# Pairing strands with a bacterial acyltransferase

A site made of β-strands and loops poses a double chemical problem: its backbone needs hydrogen-bond partners, while its mixed greasy and polar side chains need compatible neighbors. Here a 76-residue minibinder meets such a site on a bacterial acyltransferase.

Target sequence: MNSVTIESDILLAVFVHITDHSHEYRKVGLPIRIQSVFSKGPVVIKKGAWLAFGCHVLSGVTVGEYSVVAANSVVTKDVPPYSVVAGNPAHIVSAYDFEEKCWKRVEKSAKG

Starting binder: GAHIEELTVLEQERFKDGSVKITLRIKMSDGDEFVTPPFFIPKGRATTRTTDKNGNSVIFEYDKKKETLTVRDANQ

The predicted pose of the binder on its target:
């Protein structure tokens, strides 16, 4: 990744890892170690996000404003604003409902 | 040129005046790694350059208007 951008009011816990390292593995008949290493682009951490202890964010990800990445999660896709993600790979576990003005659990992952 | 391969937060401390001290470990794609000097935001420098032993530069830029910190390579 050529850049990591960190906006205001962000809480980054210790041992947060932001990495763009990925080996290409899909070329059958070649050892993975000789396949190319590539980056999926810059990482952007939007204002007010909280990245908890030991989480990993892969290259090309935008972590949305006022979102939460739970401890030890591995974020492979963009995190929507006002959402909590967890797991490896991370998925949305709750989101803020602006009409009801409260956080709601997401029992089924949102599509996409 | 070499790119940022991994950025790890080693230390982060928030002060009552709203400033933040951050220490990072940077791993470059050429296998070098180094620990940054502590950065103090927004009370610190607007831009700081750190060069690894192979001449690759990592730039820390603070945009006071947007209140954003960008960590980027300066090669190519």
């Amino acid at each position: 990744m050529n850049s990591v951008t960190i906006e205001s009011d962000i809480l980054l816990a210790v041992f947060v890892h932001i990495t763009d390292h990925s080996h290409e593995y899909r070329k059958v008949g070649l050892p993975i170690r000789i396949q190319s290493v590539f980056s999926k682009g810059p990482v952007v951490i939007k204002k007010g996000a909280w990245l908890a202890f030991g989480c990993h964010v892969l290259s090309g990800v935008t972590v949305g404003e006022y979102s939460v990445v739970a401890a030890n999660s591995v974020v492979t896709k963009d995190v929507p604003p006002y959402s909590v993600v967890a797991g490896n790979p991370a998925h949305i576990v709750s989101a803020y409902d602006f009409e009801e003005k409260c956080w709601k659990r997401v029992e089924k992952s949102a599509k996409g | 040129g070499a790119h940022i391969e991994e950025l790890t937060v080693l230390e982060q401390e928030r002060f009552k005046d709203g400033s933040v001290k951050i220490t990072l470990r940077i791993k470059m794609s050429d296998g070098d790694e180094f620990v940054t000097p502590p950065f103090f935001i927004p009370k610190g420098r607007a831009t700081t350059r750190t060069t690894d032993k192979n001449g690759n530069s990592v730039i820390f830029e603070y945009d006071k208007k947007k209140e954003t910190l960008t960590v980027r390579d300066a090669n190519q």

All structures and binding changes come from a prediction model, and none is measured.

At the start, binder strand 1 pairs with the target between F15 and D20, and strand 7 with the target between N2 and S8. Each mutant is built from and compared with the reference, the best design so far. Residues belong to the binder unless marked as the target's.

## 1. E6D, L7E, T70I, V71W

E6 hydrogen-bonds to target H17, L7 packs against target V4 and I18, T70 grazes target T5, and V71 pairs with target V4. What do these mutations do?

Prediction: The mutant ranks far lower and cannot be placed confidently. A charge at the greasy position 7 and a bulky ring at 71 are both plausible causes.

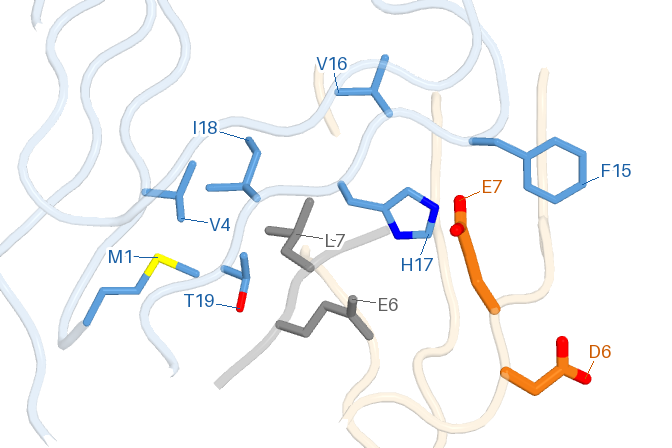
L7E and E6D laid onto the earlier pose near target V4, H17 and I18, with old side chains gray, new ones orange and target residues blue. In every panel, a dashed line is a polar contact in that particular model; only those that persist from model to model count as bonds in the text.

## 2. E67Q, T70I

E67 pairs with and rests against target S8, while T70 skims target T5. Does less polarity matter here?

Prediction: The rank is essentially unchanged, and the reference stays. Q67 keeps the backbone bond and I70 packs against target T5, while R14 loses its bond to target I10. The charge at 67 seems dispensable.

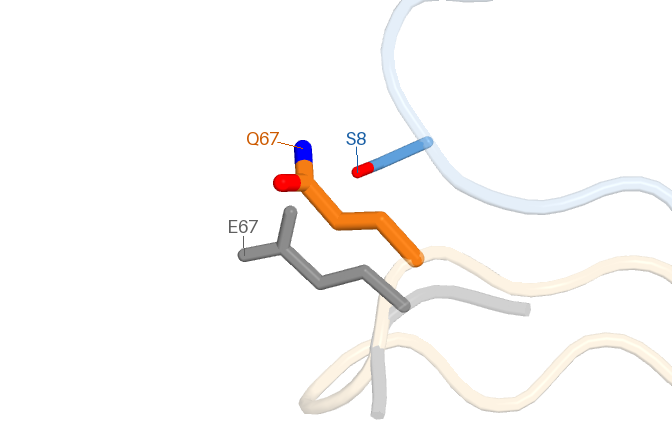
E67Q beside target S8.

## 3. E5Q, R72V

E5 pairs with target D20 and hydrogen-bonds to target H21; R72 lies against target S3. What follows from removing both charges?

Prediction: Predicted binding is weaker. With no reliable pose, contacts cannot say which mutation is responsible.

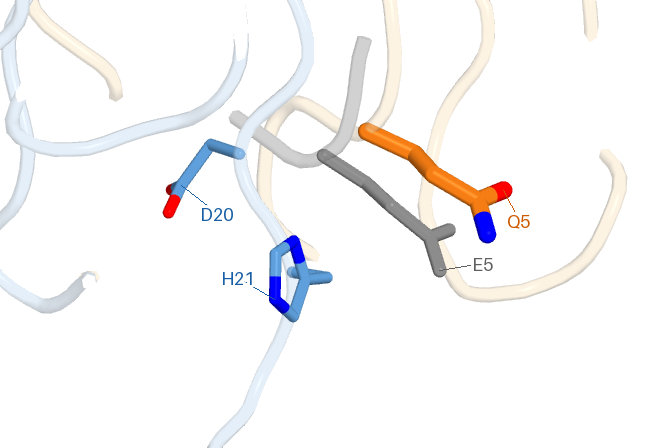
E5Q near target D20 and H21.

## 4. I4M, L24F

I4 pairs with and packs against target M1; L24, in strand 2, has no lasting target contact. How do different hydrophobic shapes fare?

Prediction: The pair is computed to be strongly favorable and becomes the reference. M4 keeps both contacts and also reaches target S3, while V9 gains target V14. Flexible methionine may fit the target's terminus better, or F24 may help through the binder's core.

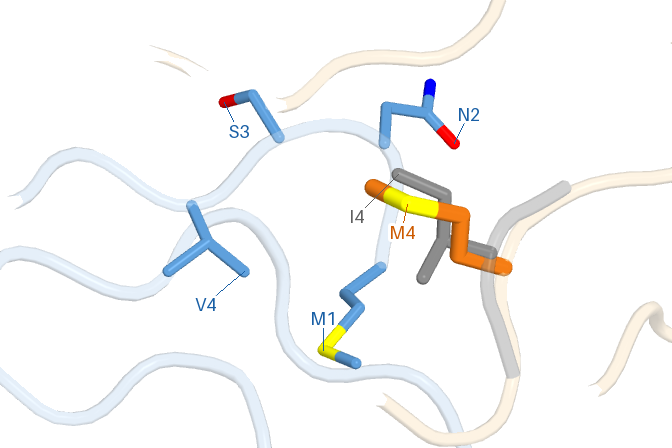
I4M beside target M1 through V4.

## 5. L7A, Q12T, L69F, R72L

L7 pairs with target I18, Q12 brushes target L12, L69 packs against target I6, and R72 against target S3. What does resizing them do?

Prediction: The mutant ranks far lower, with an uncertain pose. Shrinking one leucine and enlarging the other may spoil the fit between the strands.

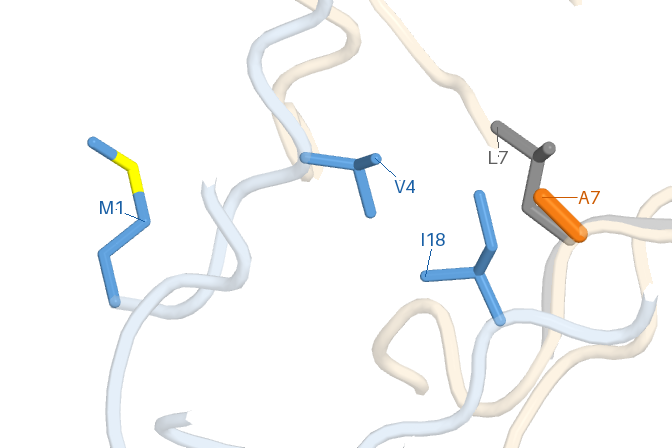
L7A near target V4 and I18.

## 6. E6S, I22Y, T23I, P37K

E6 hydrogen-bonds to target H17 and lies against target T19; the others make no lasting contact. How does this set compare?

Prediction: Predicted binding is stronger, and all four mutations are carried forward. S6 keeps the target T19 contact without the hydrogen bond, Y22 grazes target I6 and L12, and Q12 bonds to the backbone of target L12. No single mutation can take the credit.

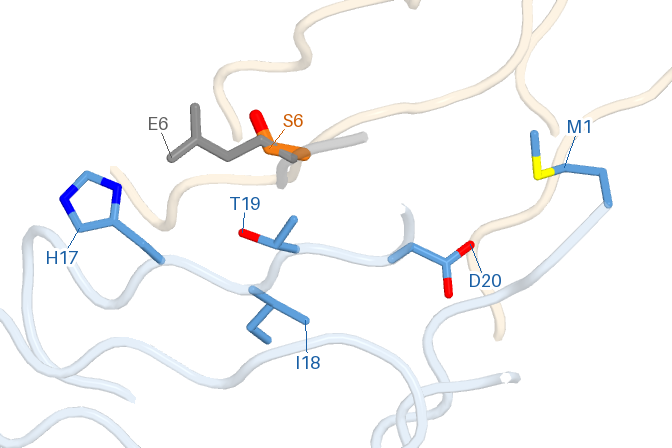
E6S near target H17 and T19.

## 7. H3N, S6D, T70H, R72D

H3 lightly touches target M1, and T70 target T5. S6 rests on target T19, and R72 on target S3. How does a more acidic face fare?

Prediction: It ranks lower. D6 bonds to target H17 and H70 to target T5, but V9 stops packing against target V16, and D73 nears target D20. Lost packing and charge repulsion may outweigh the new bonds.

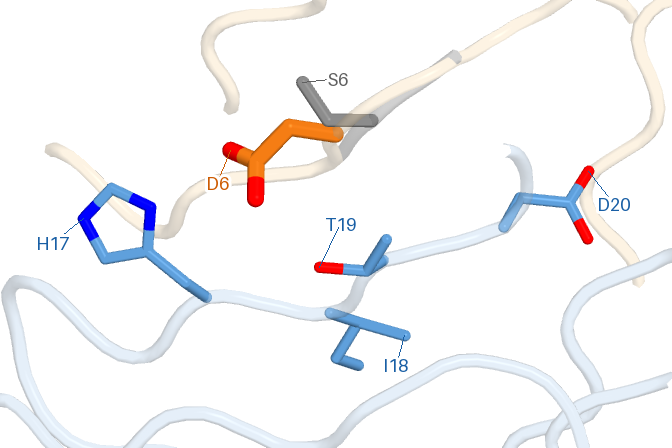
S6D near target H17 through D20.

## 8. H3R, E5Q, V9S, L10E

H3 grazes target M1, and E5 pairs with target D20. V9 packs against target L12 and V16, and L10 against target F15. What happens with polar replacements?

Prediction: They are computed to be highly unfavorable. S9 adds hydrogen bonds but no longer packs against target V16, E10 leaves target F15, and L69 loses its packing with target I6. Polar groups probably cover this greasy patch poorly.

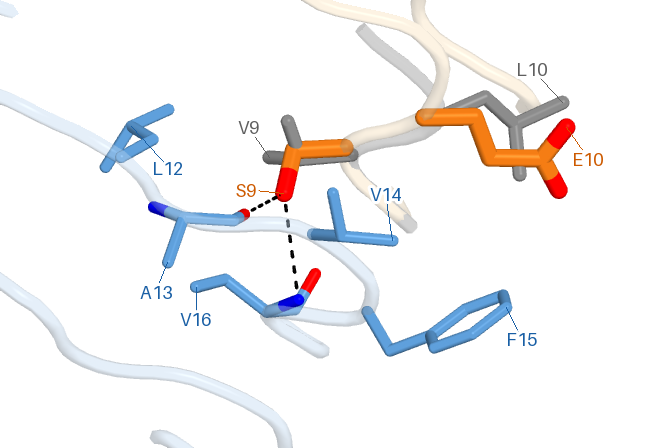
V9S and L10E near target L12 through V16.

## 9. H3R, E5V, V71S, Q76E

E5 and V71 pair with target D20 and V4, while H3 and Q76 brush target M1 and N2, respectively. Which way does the rank move?

Prediction: It moves lower. R3 reaches target H21 and V37, and V5 and S71 add backbone bonds, but T8 and R72 stop packing against target H17 and S3. Losing valine, a good strand former, at 71 may also contribute.

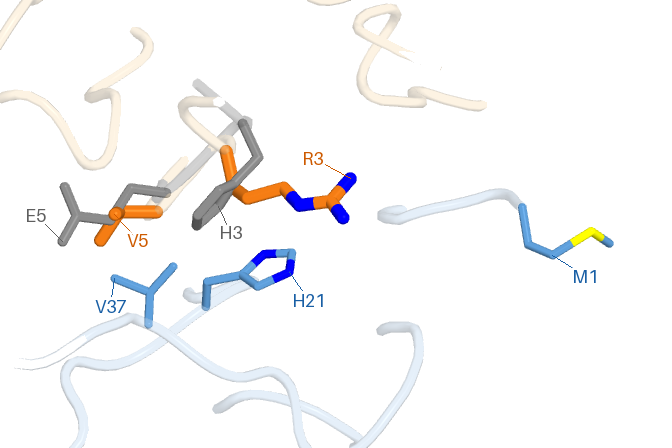
E5V and H3R near target M1, H21 and V37.

## 10. T8S, L10F, Y22F, L69Y

T8 bonds to target H17 and, like L10, packs against target F15. Y22 skims target L12, and L69 packs against target I6. What does this reshaping do?

Prediction: Predicted binding is much weaker. Neither S8 nor F10 packs against target F15, Y69 keeps only its backbone bond, and E67 unpairs from target S8. Rings seem to fit these places less well than leucine.

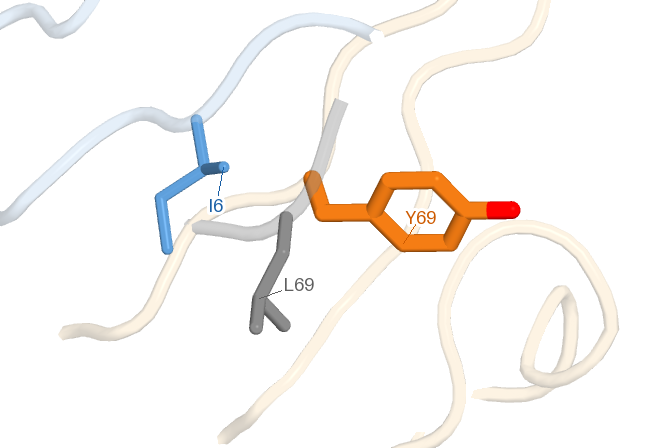
L69Y beside target I6.

## 11. H3E, D73P

H3 and D73 both lightly touch target M1, and D73 also target N2. What comes of changing these peripheral residues?

Prediction: The mutant ranks far lower. E3 meets target H21 and V37, P73 merely grazes target N2, and T8 stops packing against target H17. Proline lacks a backbone NH and may distort the end of strand 7.

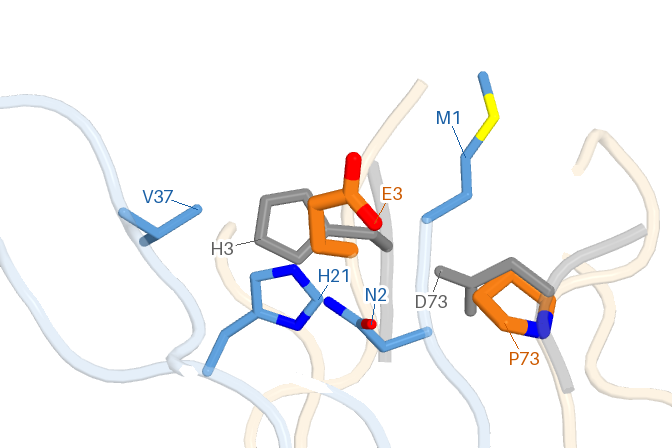
H3E and D73P near target M1, N2, H21 and V37.

## 12. K27R, F60L

Neither K27 in strand 2 nor F60 in strand 6 has a lasting target contact. Do they matter?

Prediction: The pair is computed to be favorable and joins the reference. Both residues stay off the interface, while H3 gains a hydrogen bond to target D20. Any benefit is presumably indirect, through the binder's fold.

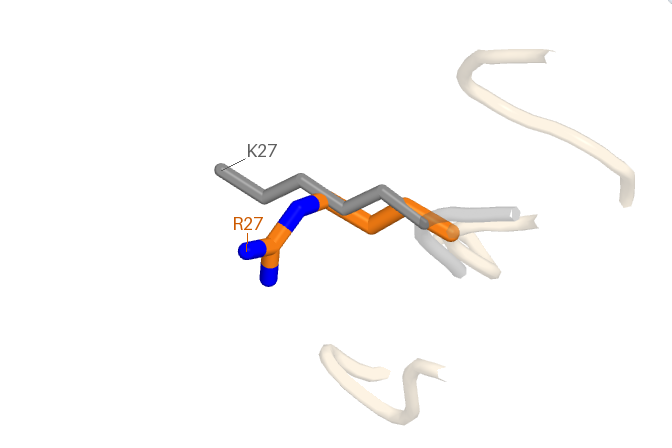
K27R, with no target residue close enough to draw.

## 13. D32S, T48E

D32 in strand 3 and T48 in strand 5 lie off the interface. What does relocating a negative charge do?

Prediction: Predicted binding is about the same, so the reference stands. M4 packs against target M1, and the bond from H3 to target D20 disappears, suggesting that it is not essential.

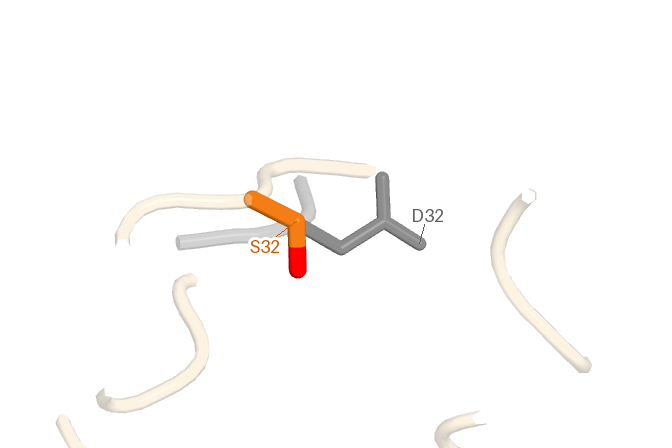
D32S, with no target residue close enough to draw.

## 14. G44Y, R45D

Neither loop residue has a lasting target contact. What is the effect of added bulk and a reversed charge?

Prediction: The mutant ranks far lower. Only the bond from H3 to target D20 is lost, which hardly explains the drop. The loop may need glycine's flexibility.

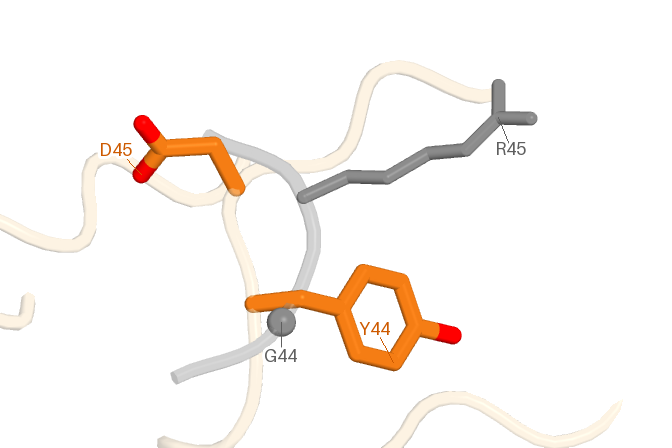
G44Y and R45D, with no target residue close enough to draw.

## 15. I41Y, P42G

I41 in strand 4 and the loop residue P42 make no persistent contact. How do tyrosine and glycine compare?

Prediction: Predicted binding is weaker. Y41 packs against target I6 and bonds to the backbone of target I6 and E7, but L7 leaves target V4 and Q12 loses its bond to target I10. The ring may displace established contacts, or glycine may loosen the loop.

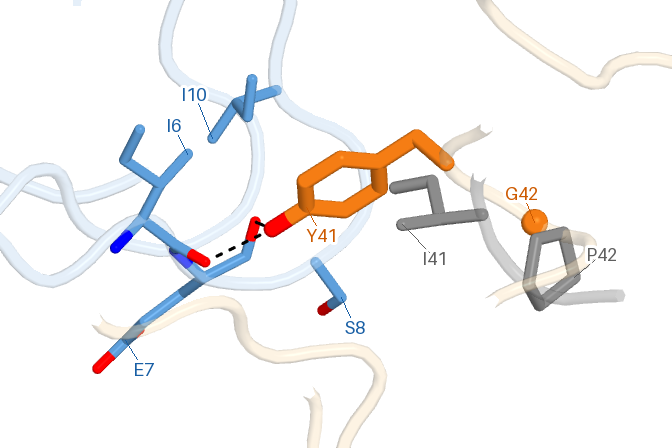
I41Y and P42G near target I6, E7, S8 and I10, with the old binder laid onto the new pose.

## 16. E5F, R72A

E5 makes backbone bonds to target T19 and D20; R72 lies against target S3. What if both become nonpolar?

Prediction: The change is computed to be strongly unfavorable. A72 retains its contact, and F5 packs against target N2, S3, V4 and D20, but M4 loses its hold on target M1 and S3. The ring may crowd the target's terminus.

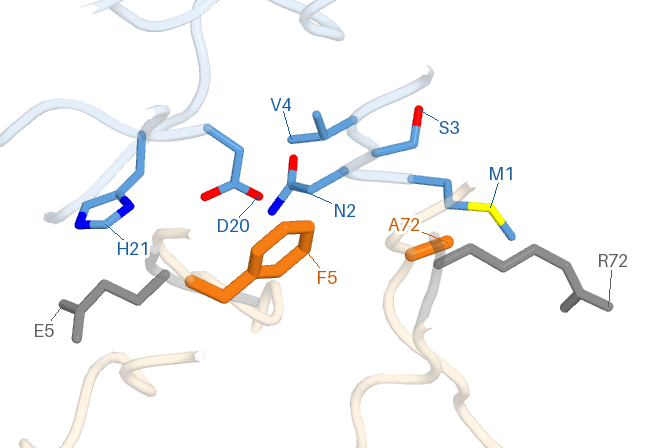
E5F and R72A near target M1 through V4, D20 and H21.

## 17. M4I, S6E

M4 pairs with target M1 and packs against target S3; S6 rests on target T19. What does restoring the starting residues do?

Prediction: The mutant ranks lower. E6 bonds to target H17 and T19, but I4 misses target S3, L7 leaves target V4, and Q12 loses its backbone partners. At least one of M4 and S6 appears useful.

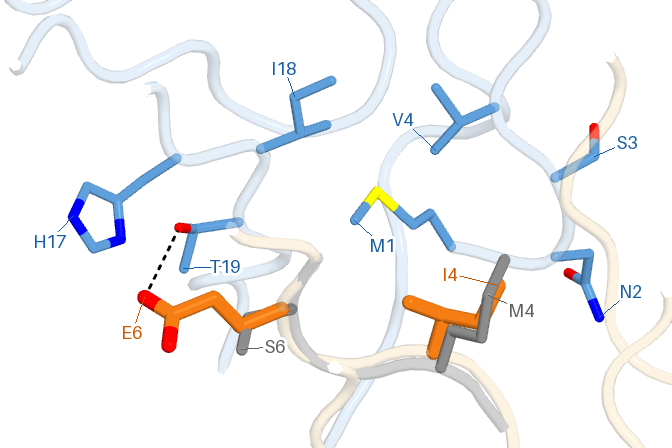
M4I and S6E near target M1 through V4 and H17 through T19.

## 18. L7F, E67R

L7 packs against target V4 and I18; E67 pairs with target S8. How do a ring and a positive charge fare?

Prediction: Predicted binding is far weaker. F7 keeps the leucine's partners and R67 forms a salt bridge with target D9, yet M4 separates from target M1 and S3. The larger ring may shift the strand.

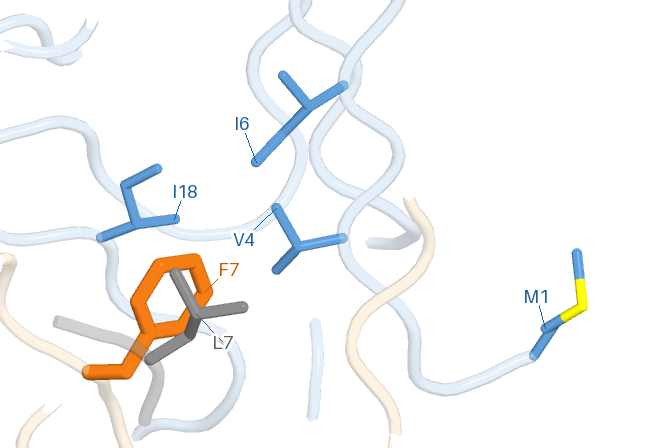
L7F near target V4, I6 and I18.

## What the target wants

The best design is mutant 12, which carries I4M, E6S, I22Y, T23I, L24F, K27R, P37K and F60L. It ranks far higher than the start and has a confidently predicted interface.

Final binder: GAHMESLTVLEQERFKDGSVKYIFRIRMSDGDEFVTKPFFIPKGRATTRTTDKNGNSVILEYDKKKETLTVRDANQ

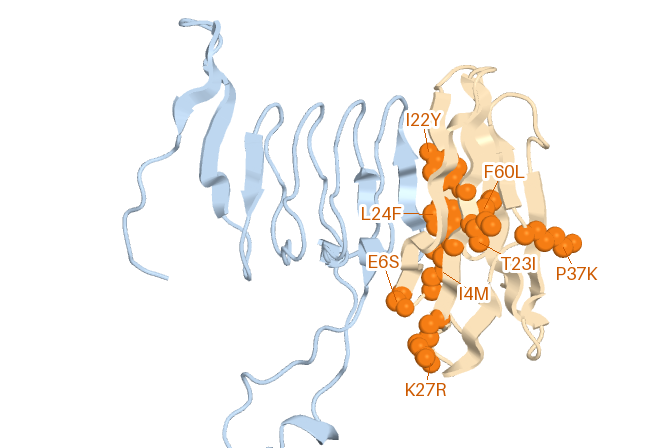
The final complex, with the target pale blue, the binder pale orange and side chains that differ from the start as orange spheres.

The predictions favor intact backbone pairing along both strands, through M4, E5, L7 and V9 on one side and E67, L69, V71 and D73 on the other. They favor medium-sized aliphatic side chains over the target's greasy residues: L7 on target V4 and I18, V9 on target L12 and V16, L10 on target F15, and L69 on target I6. F24 also reaches target I6 in the final model.

Around this core, the favored design has flexible methionine at 4, small serine at 6, threonine at 8 to hydrogen-bond with target H17, and arginine at 72 against target S3. Q12 and R14 bond to the target's loop backbone.

Since mutations always come in groups, the warnings are inferences. The predictions disfavor mutants with rings at 5, 7, 10, 69 or 71, polar residues at 7, 9 or 10, proline at 73, or altered loop residues at 42, 44 and 45. Extra hydrogen bonds or a salt bridge often fail to compensate when established packing is lost.